A binding site that mixes greasy and charged side chains poses an awkward chemical problem. A binder gains by hiding the hydrocarbon from water, but in doing so it strips water from nearby charges, which then need new partners. Here that problem was posed by a CBS domain-containing protein from Paenibacillaceae, and the binder was a helical minibinder of 88 residues. All structures and binding outcomes below were computed, and none was measured.

Target sequence: MANKIREIMTTDVKTVGLKEDIRTVAALMRDSDVGVIPVVEGDRCVGLVTDRDIVIRGIAENKQSFTVEDVYSKRIIGVKPETSIKEAAKLMADEQIRRLPVMDDDKLVGIVSMADLALDKNSKDEAELAVSGVSQPSSR

Starting binder: RRLREEDVELSEEARRQLEEDRRFFDRVMAAKDKKFFSEELRREIKEYFEEMERRIREGNFSAAEKILLEDMSSELMRKVIIAHVENQ

In silico complex, binder last:
């Protein structure tokens, strides 16, 4: 039964560097059917670039040709491979985010989404908790 | 079980997300380069907002439907990005 993020995470993680042209990022998002791509320098994750980042910070600002560094999100909230599914779902709810990079020390080793939680039978309740947590203040 | 406190909070969050997505698409559609957005893409965007507004109005929102809404919005954003880069 799945209990740890490493058991459900995507391990073939497509990444981009800061100088990647948005055309490359768009093709990668299309070919991988994802809306978020980790941004790396070497093997270290330095941020995320999302479809929303490109739209809001690039296209909506009338940038004609731009790179990842012009639009990416520098804030990294992630988990470890050993993080439990429940902890990851709670983190998604608490931080109001839907995708988490999975890092082993500084190295990017995977990515997990709220959809990944919802598709795993053992994690369906955790996925509902993450979605409800965005709507439901912590009762700490 | 239609309007429990959990369903009400989830519905309000879904409405906030839909409103944010609409603002993003409105800004994109108003950009000077909007001529590269095909009539088909414009129709898809319109149909997305009509369907999501209908679901919210009817109270048809669950955890699974919130995930679906977010996936559909992201898919449309990626189509906008592709249309943009292909016009460059």

In the starting model, the binder's third helix made most of the contacts. Its Met77, Ile81, Ile82 and Val85 covered a patch that included the target's Ala26, Ile54, Val55 and Ile59, while its Ser74 and Arg78 met the target's Asp51. The first helix lay against the target's Arg52, Ile56 and Ala60. Each mutant was compared with the template, meaning the best design up to that point.

The Glu70 to Trp mutant was predicted to engage the target about as strongly as the template did. In the third helix, glutamate had formed a salt bridge with the target's Arg98. Tryptophan gave that up but lay against Gln96, Ile97 and Arg98 of the target, and the pose shifted. Broader packing may have offset the lost charge pair. The template stayed as it was.

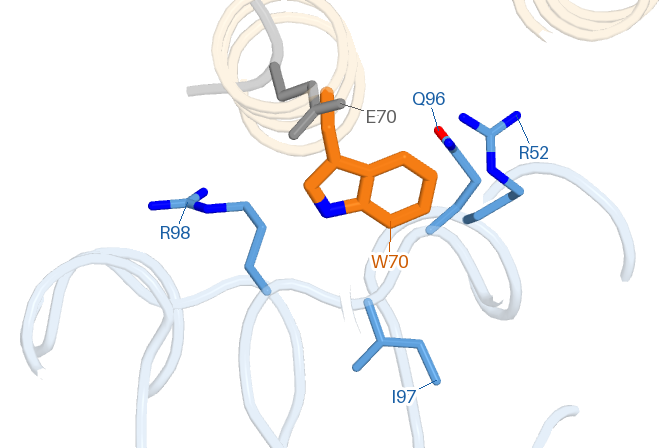
Glu70 to Trp near the target's Arg52, Gln96, Ile97 and Arg98, with the old side chain gray, the new one orange and target residues blue. Dashes in these pictures mark polar contacts in a single prediction; a bond that most other predictions lack is treated as absent in the text.

Changing Arg78 to Phe was a probable impairment of binding. This third-helix arginine had paired with the target's Asp33 and Asp51, hydrogen-bonded to the backbone of Val34 and touched Met29. With phenylalanine, the model could not place the binder reliably. A nonpolar ring offers neither positive charge nor hydrogen-bond donors, which this acidic spot probably required.

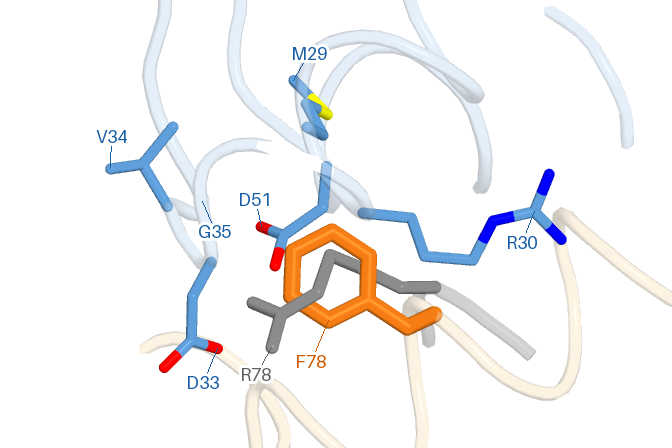
Arg78 to Phe, with the target's Met29, Asp33, Val34 and Asp51.

In the Arg42 to Asn mutant, the modelled interaction was strengthened. Neither side chain at this second-helix position kept a steady hold on the target, so direct contact did not explain the gain. Elsewhere, the binder's Val28 and Ala31 settled against the target's Ile59 and Asn62, respectively, while its Ile67 left the target's Met114. This mutant became the template.

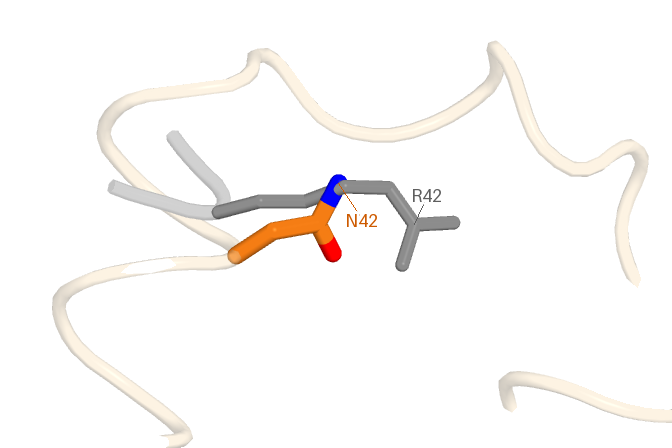
Arg42 to Asn, with no target residue near enough to be drawn.

The prediction for Met77 to Phe was that it greatly weakened binding. Both side chains reached from the third helix to the target's Asp51, Arg52 and Val55, so the choice of neighbours did not account for the loss. Shape may have: methionine can bend to follow a surface, whereas a rigid ring cannot. Methionine was kept.

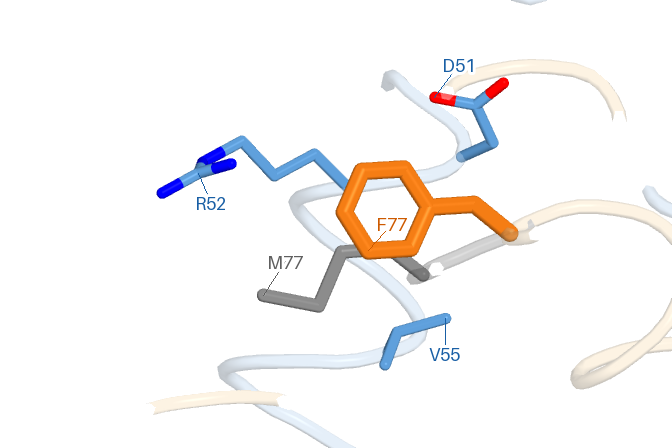
Met77 to Phe beside the target's Asp51, Arg52 and Val55.

With Glu13 changed to Arg, the binder was expected to hold the target more loosely. In the template, this first-helix glutamate hydrogen-bonded to the target's Gln96, which arginine only grazed. The contacts made by the binder's Val28 and Ala31 also disappeared. Losing an acceptor for the glutamine's amide was one plausible cause.

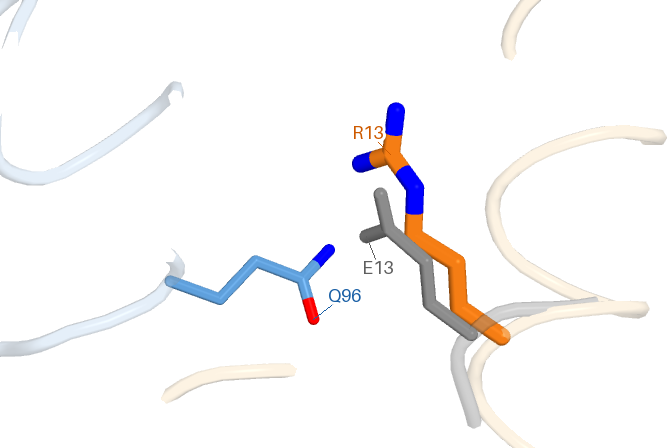
Glu13 to Arg near the target's Gln96, with the old binder laid onto the new pose.

The Arg27 to Phe mutant was computed to engage the target far less strongly than the template did. Arginine, also in the first helix, had rested on the target's Ala60 and formed a salt bridge with its Glu61. Phenylalanine kept only the Ala60 contact, and the binder moved, pulling its Val28 and Ala31 off the target. The charge pair had probably helped to position this helix.

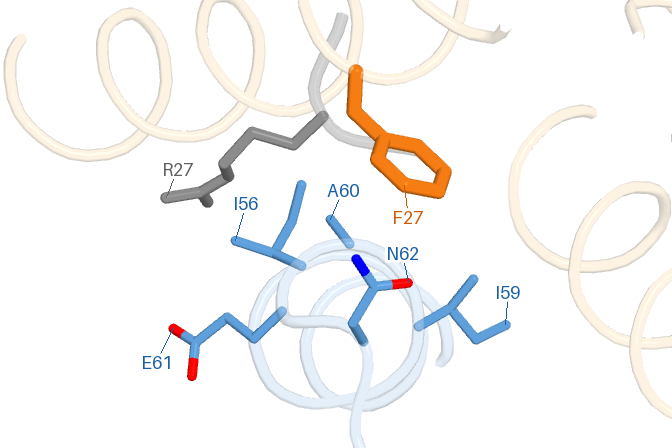
Arg27 to Phe, with the target's Ile59, Ala60, Glu61 and Asn62.

Lys66 to Arg, in the third helix, was a likely setback for binding. Lysine had donated a hydrogen bond to the target's Gln96, whereas arginine found no lasting partner, and the salt bridge from the binder's Glu20 to the target's Arg52 was lost too. The charge was unchanged, so the different reach and shape of the guanidinium group may have mattered.

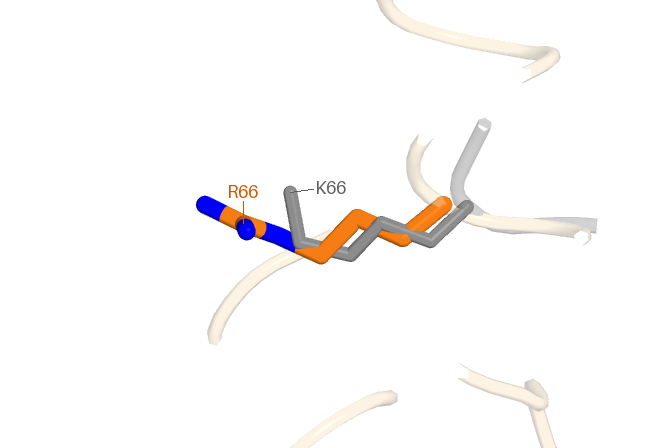
Lys66 to Arg, with the old binder laid onto the new pose and no target residue in drawing range.

When His84 was changed to Tyr, the predicted interaction was greatly weakened. Late in the third helix, histidine had leaned on the target's Ile59. Tyrosine kept that contact, added the target's Phe66 and hydrogen-bonded to the backbone of its Lys63, although the binder's Ala31 left the target's Asn62. These contacts did not explain so large a loss, a reminder that touching more residues need not mean a better fit.

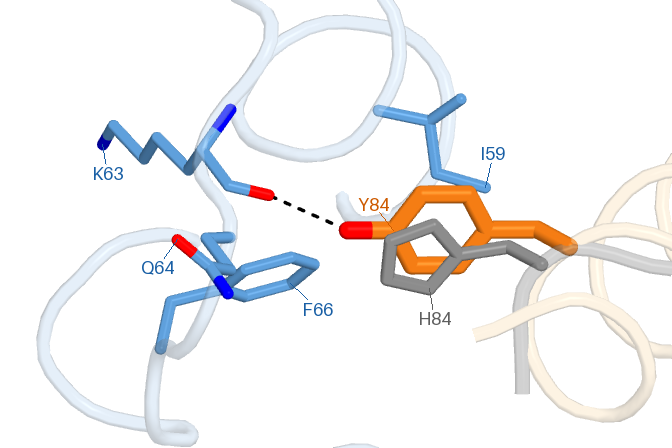
His84 to Tyr among the target's Ile59, Lys63, Gln64 and Phe66.

The model suggested that Ser74 to Ala sharply weakened binding. The serine hydroxyl, on the third helix, had hydrogen-bonded to the target's Asp51, and alanine scarcely reached that residue. The binder's Glu20 and Ala31 also lost their partners. Since the change removed only a hydroxyl, this position seemed to need a polar group for its charged surroundings.

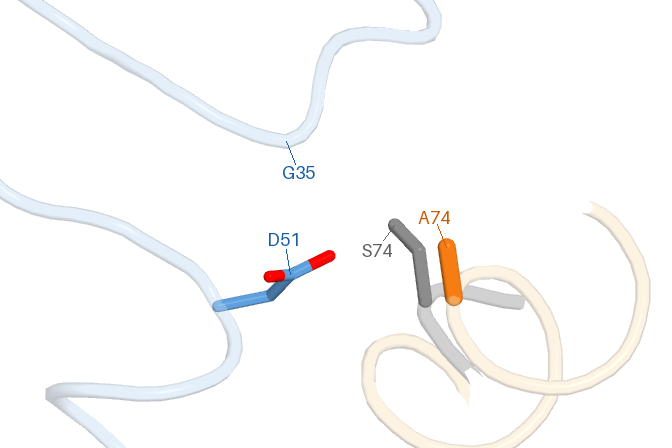
Ser74 to Ala beside the target's Gly35 and Asp51.

With Glu70 changed to Thr, the binder was predicted to grip the target more loosely. In this template the glutamate only brushed the target's Gln96, and threonine made no stable contact, so the interface offered little explanation. Threonine branches close to the backbone and suits a helix less well than glutamate, which may have contributed.

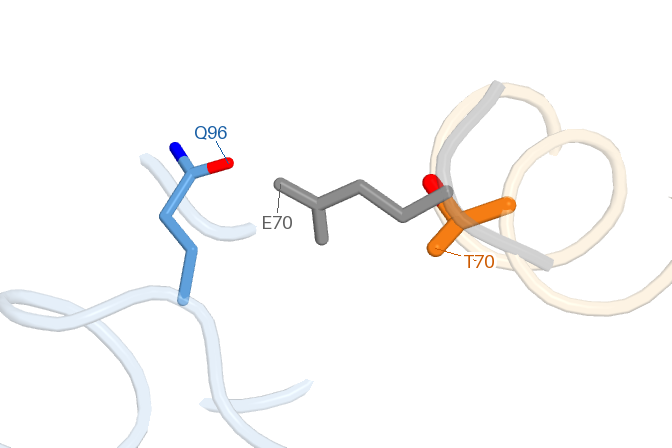
Glu70 to Thr near the target's Gln96.

The Glu20 to Tyr mutant engaged the target less strongly than the template in the calculations. The first-helix glutamate had formed a salt bridge with the target's Arg52. An aromatic ring can stack against arginine, but this tyrosine hardly met it, so a charge pair appeared to have been surrendered for little return.

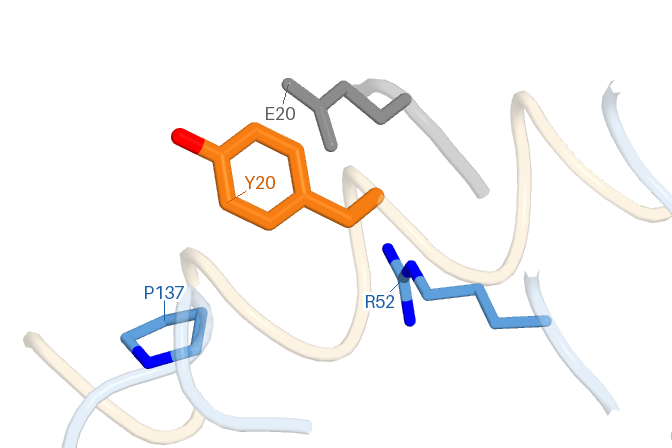
Glu20 to Tyr, with the target's Arg52 and Pro137.

Glu13 to Phe probably impaired binding. Like arginine before it, phenylalanine lost the hydrogen bond to the target's Gln96 and made only glancing contact there. The binder's Glu20, Val28 and Ala31 lost their contacts as well. A cation and a nonpolar ring had thus fared alike, consistent with a preference for a hydrogen-bond acceptor in this pose.

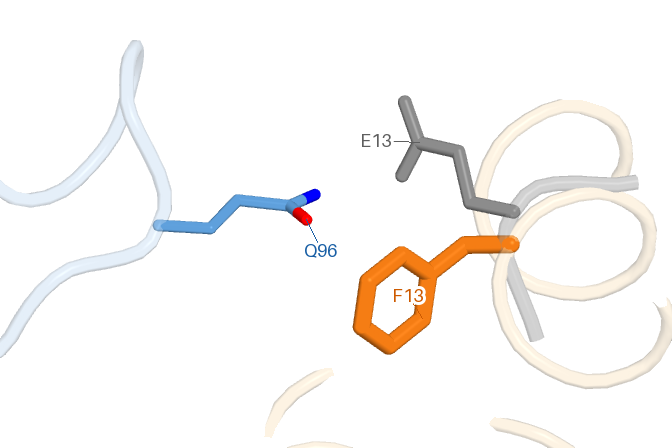
Glu13 to Phe near the target's Gln96.

In the Ile81 to Val mutant, the computed interaction was much weaker. Isoleucine sat in the middle of the third helix's binding face, against the target's Ala26, Asp51, Ile54 and Val55. Valine, one carbon smaller, no longer reached Val55, and the binder's Arg78 lost its salt bridge to the target's Asp51. An imperfectly filled hollow may have unsettled the polar contacts beside it.

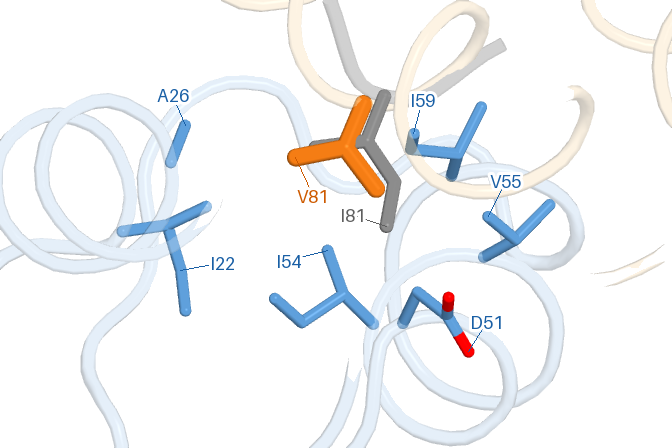
Ile81 to Val among the target's Ala26, Asp51, Ile54 and Val55.

The expectation for Ile81 to Leu was that it weakened binding severely. Leucine also missed the target's Val55 while keeping the other neighbours, and the binder's Arg78 stopped packing against the target's Asp51. Leucine has the volume of isoleucine but branches one carbon farther out, so the hollow seemed to read shape as well as size.

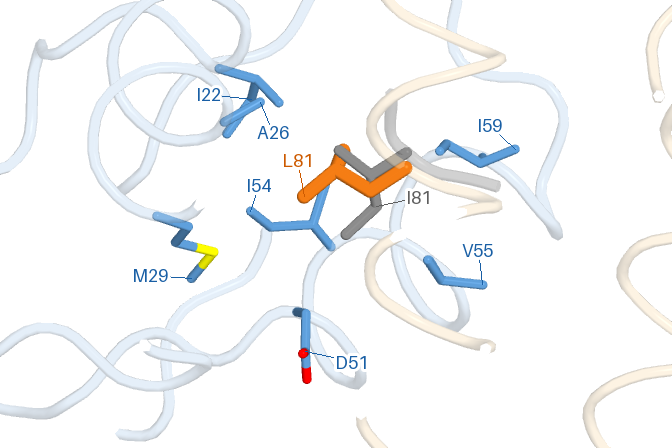
Ile81 to Leu among the target's Ala26, Asp51, Ile54 and Val55.

With Ile81 changed to Tyr, the binder was modelled as holding the target far more loosely. No dependable arrangement of the complex emerged. The large, hydroxyl-tipped ring was probably too much for the space that isoleucine had filled between the target's Ala26, Ile54 and Val55. Isoleucine remained in the template.

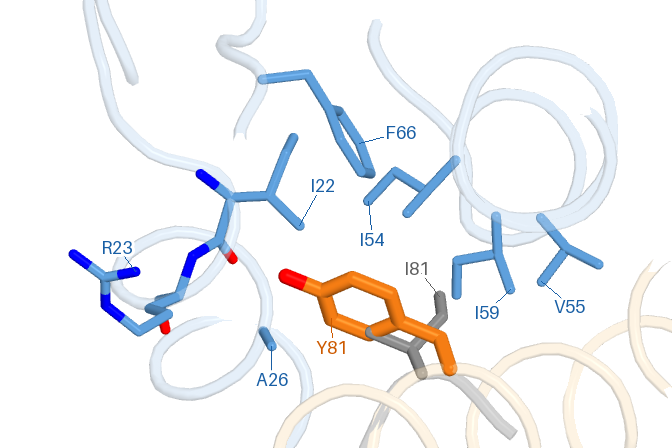
Ile81 to Tyr laid onto the earlier design's pose, with the target's Ala26, Ile54, Val55 and Ile59.

The Ser74 to Asp mutant was predicted to engage the target far more strongly than the template did. Aspartate gave up the hydrogen bond to the target's Asp51 and sat close to that like charge, but it formed salt bridges with the target's Arg98 and Arg99. These apparently outweighed the repulsion, serving the polar site better than serine and supplying what alanine could not.

The pose also shifted. The binder's Glu20 and Asp21 released the target's Arg52, while its Arg2, Leu3 and Glu39 met the target's Asp33, Leu119 and Asn62, respectively. This mutant became the template, carrying Asn42 with it.

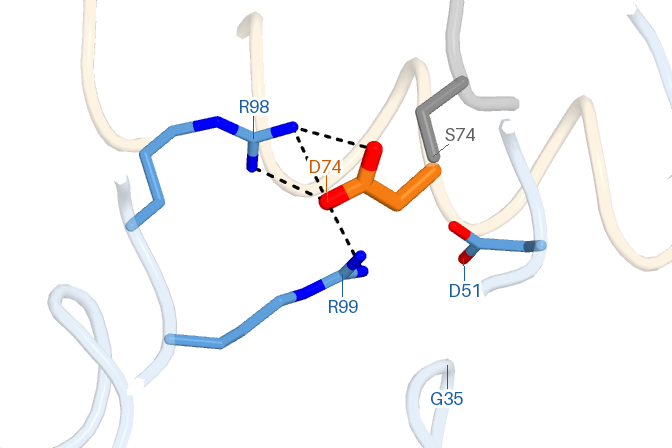
Ser74 to Asp, with the target's Gly35, Asp51, Arg98 and Arg99.

Glu70 to Trp, made on this template, was a probable large impairment of binding. Glutamate now lay against the target's Arg98, and with tryptophan the binder's placement became uncertain. The same change had been neutral in the starting design. Perhaps the new pose, with the binder's Asp74 holding that arginine, left no room for the bulky ring.

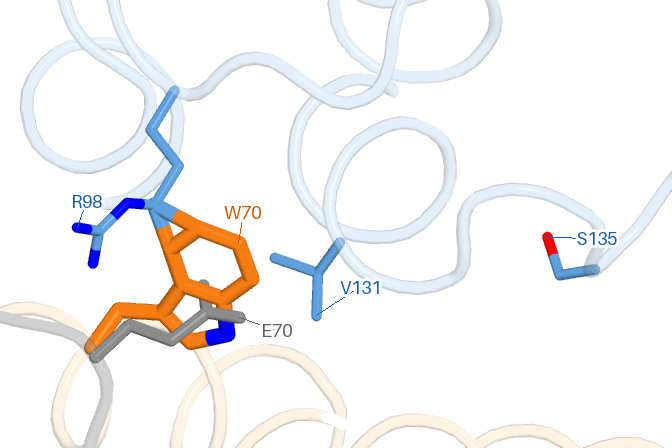
Glu70 to Trp, with the target's Arg98, Val131 and Ser135.

In the Arg55 to Met mutant, the predicted interaction was greatly weakened. This second-helix arginine had no persistent contact with the target, yet with methionine the model found no convincing complex. The contacts gave no reason, though an effect on the binder's own fold was possible.

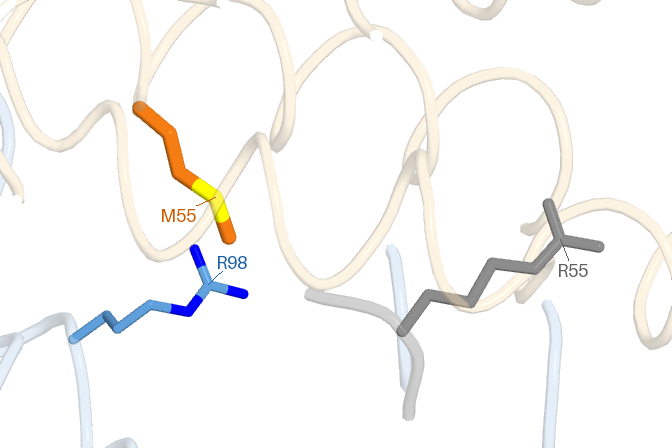
Arg55 to Met laid onto the earlier design's pose, with the target's Arg98.

The best design overall therefore carried Arg42 to Asn and Ser74 to Asp. It was predicted to bind far better than the start, with a confidently modelled interface.

Final binder: RRLREEDVELSEEARRQLEEDRRFFDRVMAAKDKKFFSEELNREIKEYFEEMERRIREGNFSAAEKILLEDMSDELMRKVIIAHVENQ

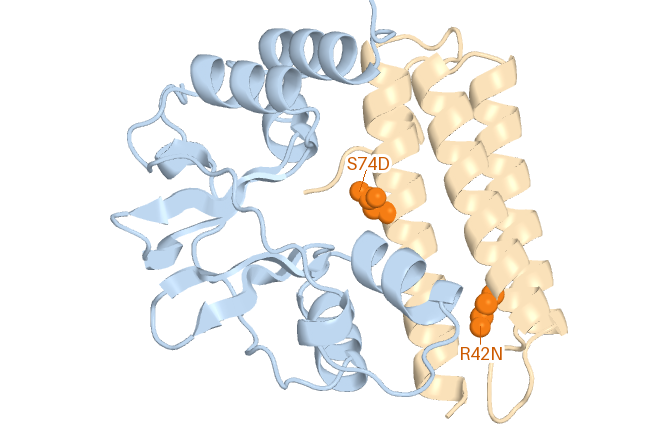
The whole final complex, with the target pale blue, the binder pale orange and the side chains that differ from the start as orange spheres.

The predictions favored an interface built on the binder's third helix, with closely fitted nonpolar side chains: isoleucine at 81 against the target's Ala26, Ile54 and Val55, and flexible methionine at 77 over its Arg52 and Val55. Beside these they favored complementary charges, with aspartate at 74 for the target's Arg98 and Arg99 and arginine at 78 for its Asp51. Histidine was preferred to tyrosine at 84, and glutamate was the safest choice at 70.

In the final model the second helix had replaced the first at the interface. The binder's Asn42 hydrogen-bonded to the target's Asn62 and the backbone of Ile59, its Phe49 covered the target's Val55, and its Glu53 paired with the target's Arg52. Farther along, the binder's Ile67 lay against the target's Met114, Ala118 and Val131, although Phe49, Glu53 and Ile67 were never varied.

The predictions argued against introducing aromatic rings at 77, 78, 81 or 84, reshaping Ile81 even modestly, and removing polar side chains that had partners on the target. They also gave no grounds for treating a residue without contacts as free to change, or for expecting a change tolerated in one pose to be tolerated in another.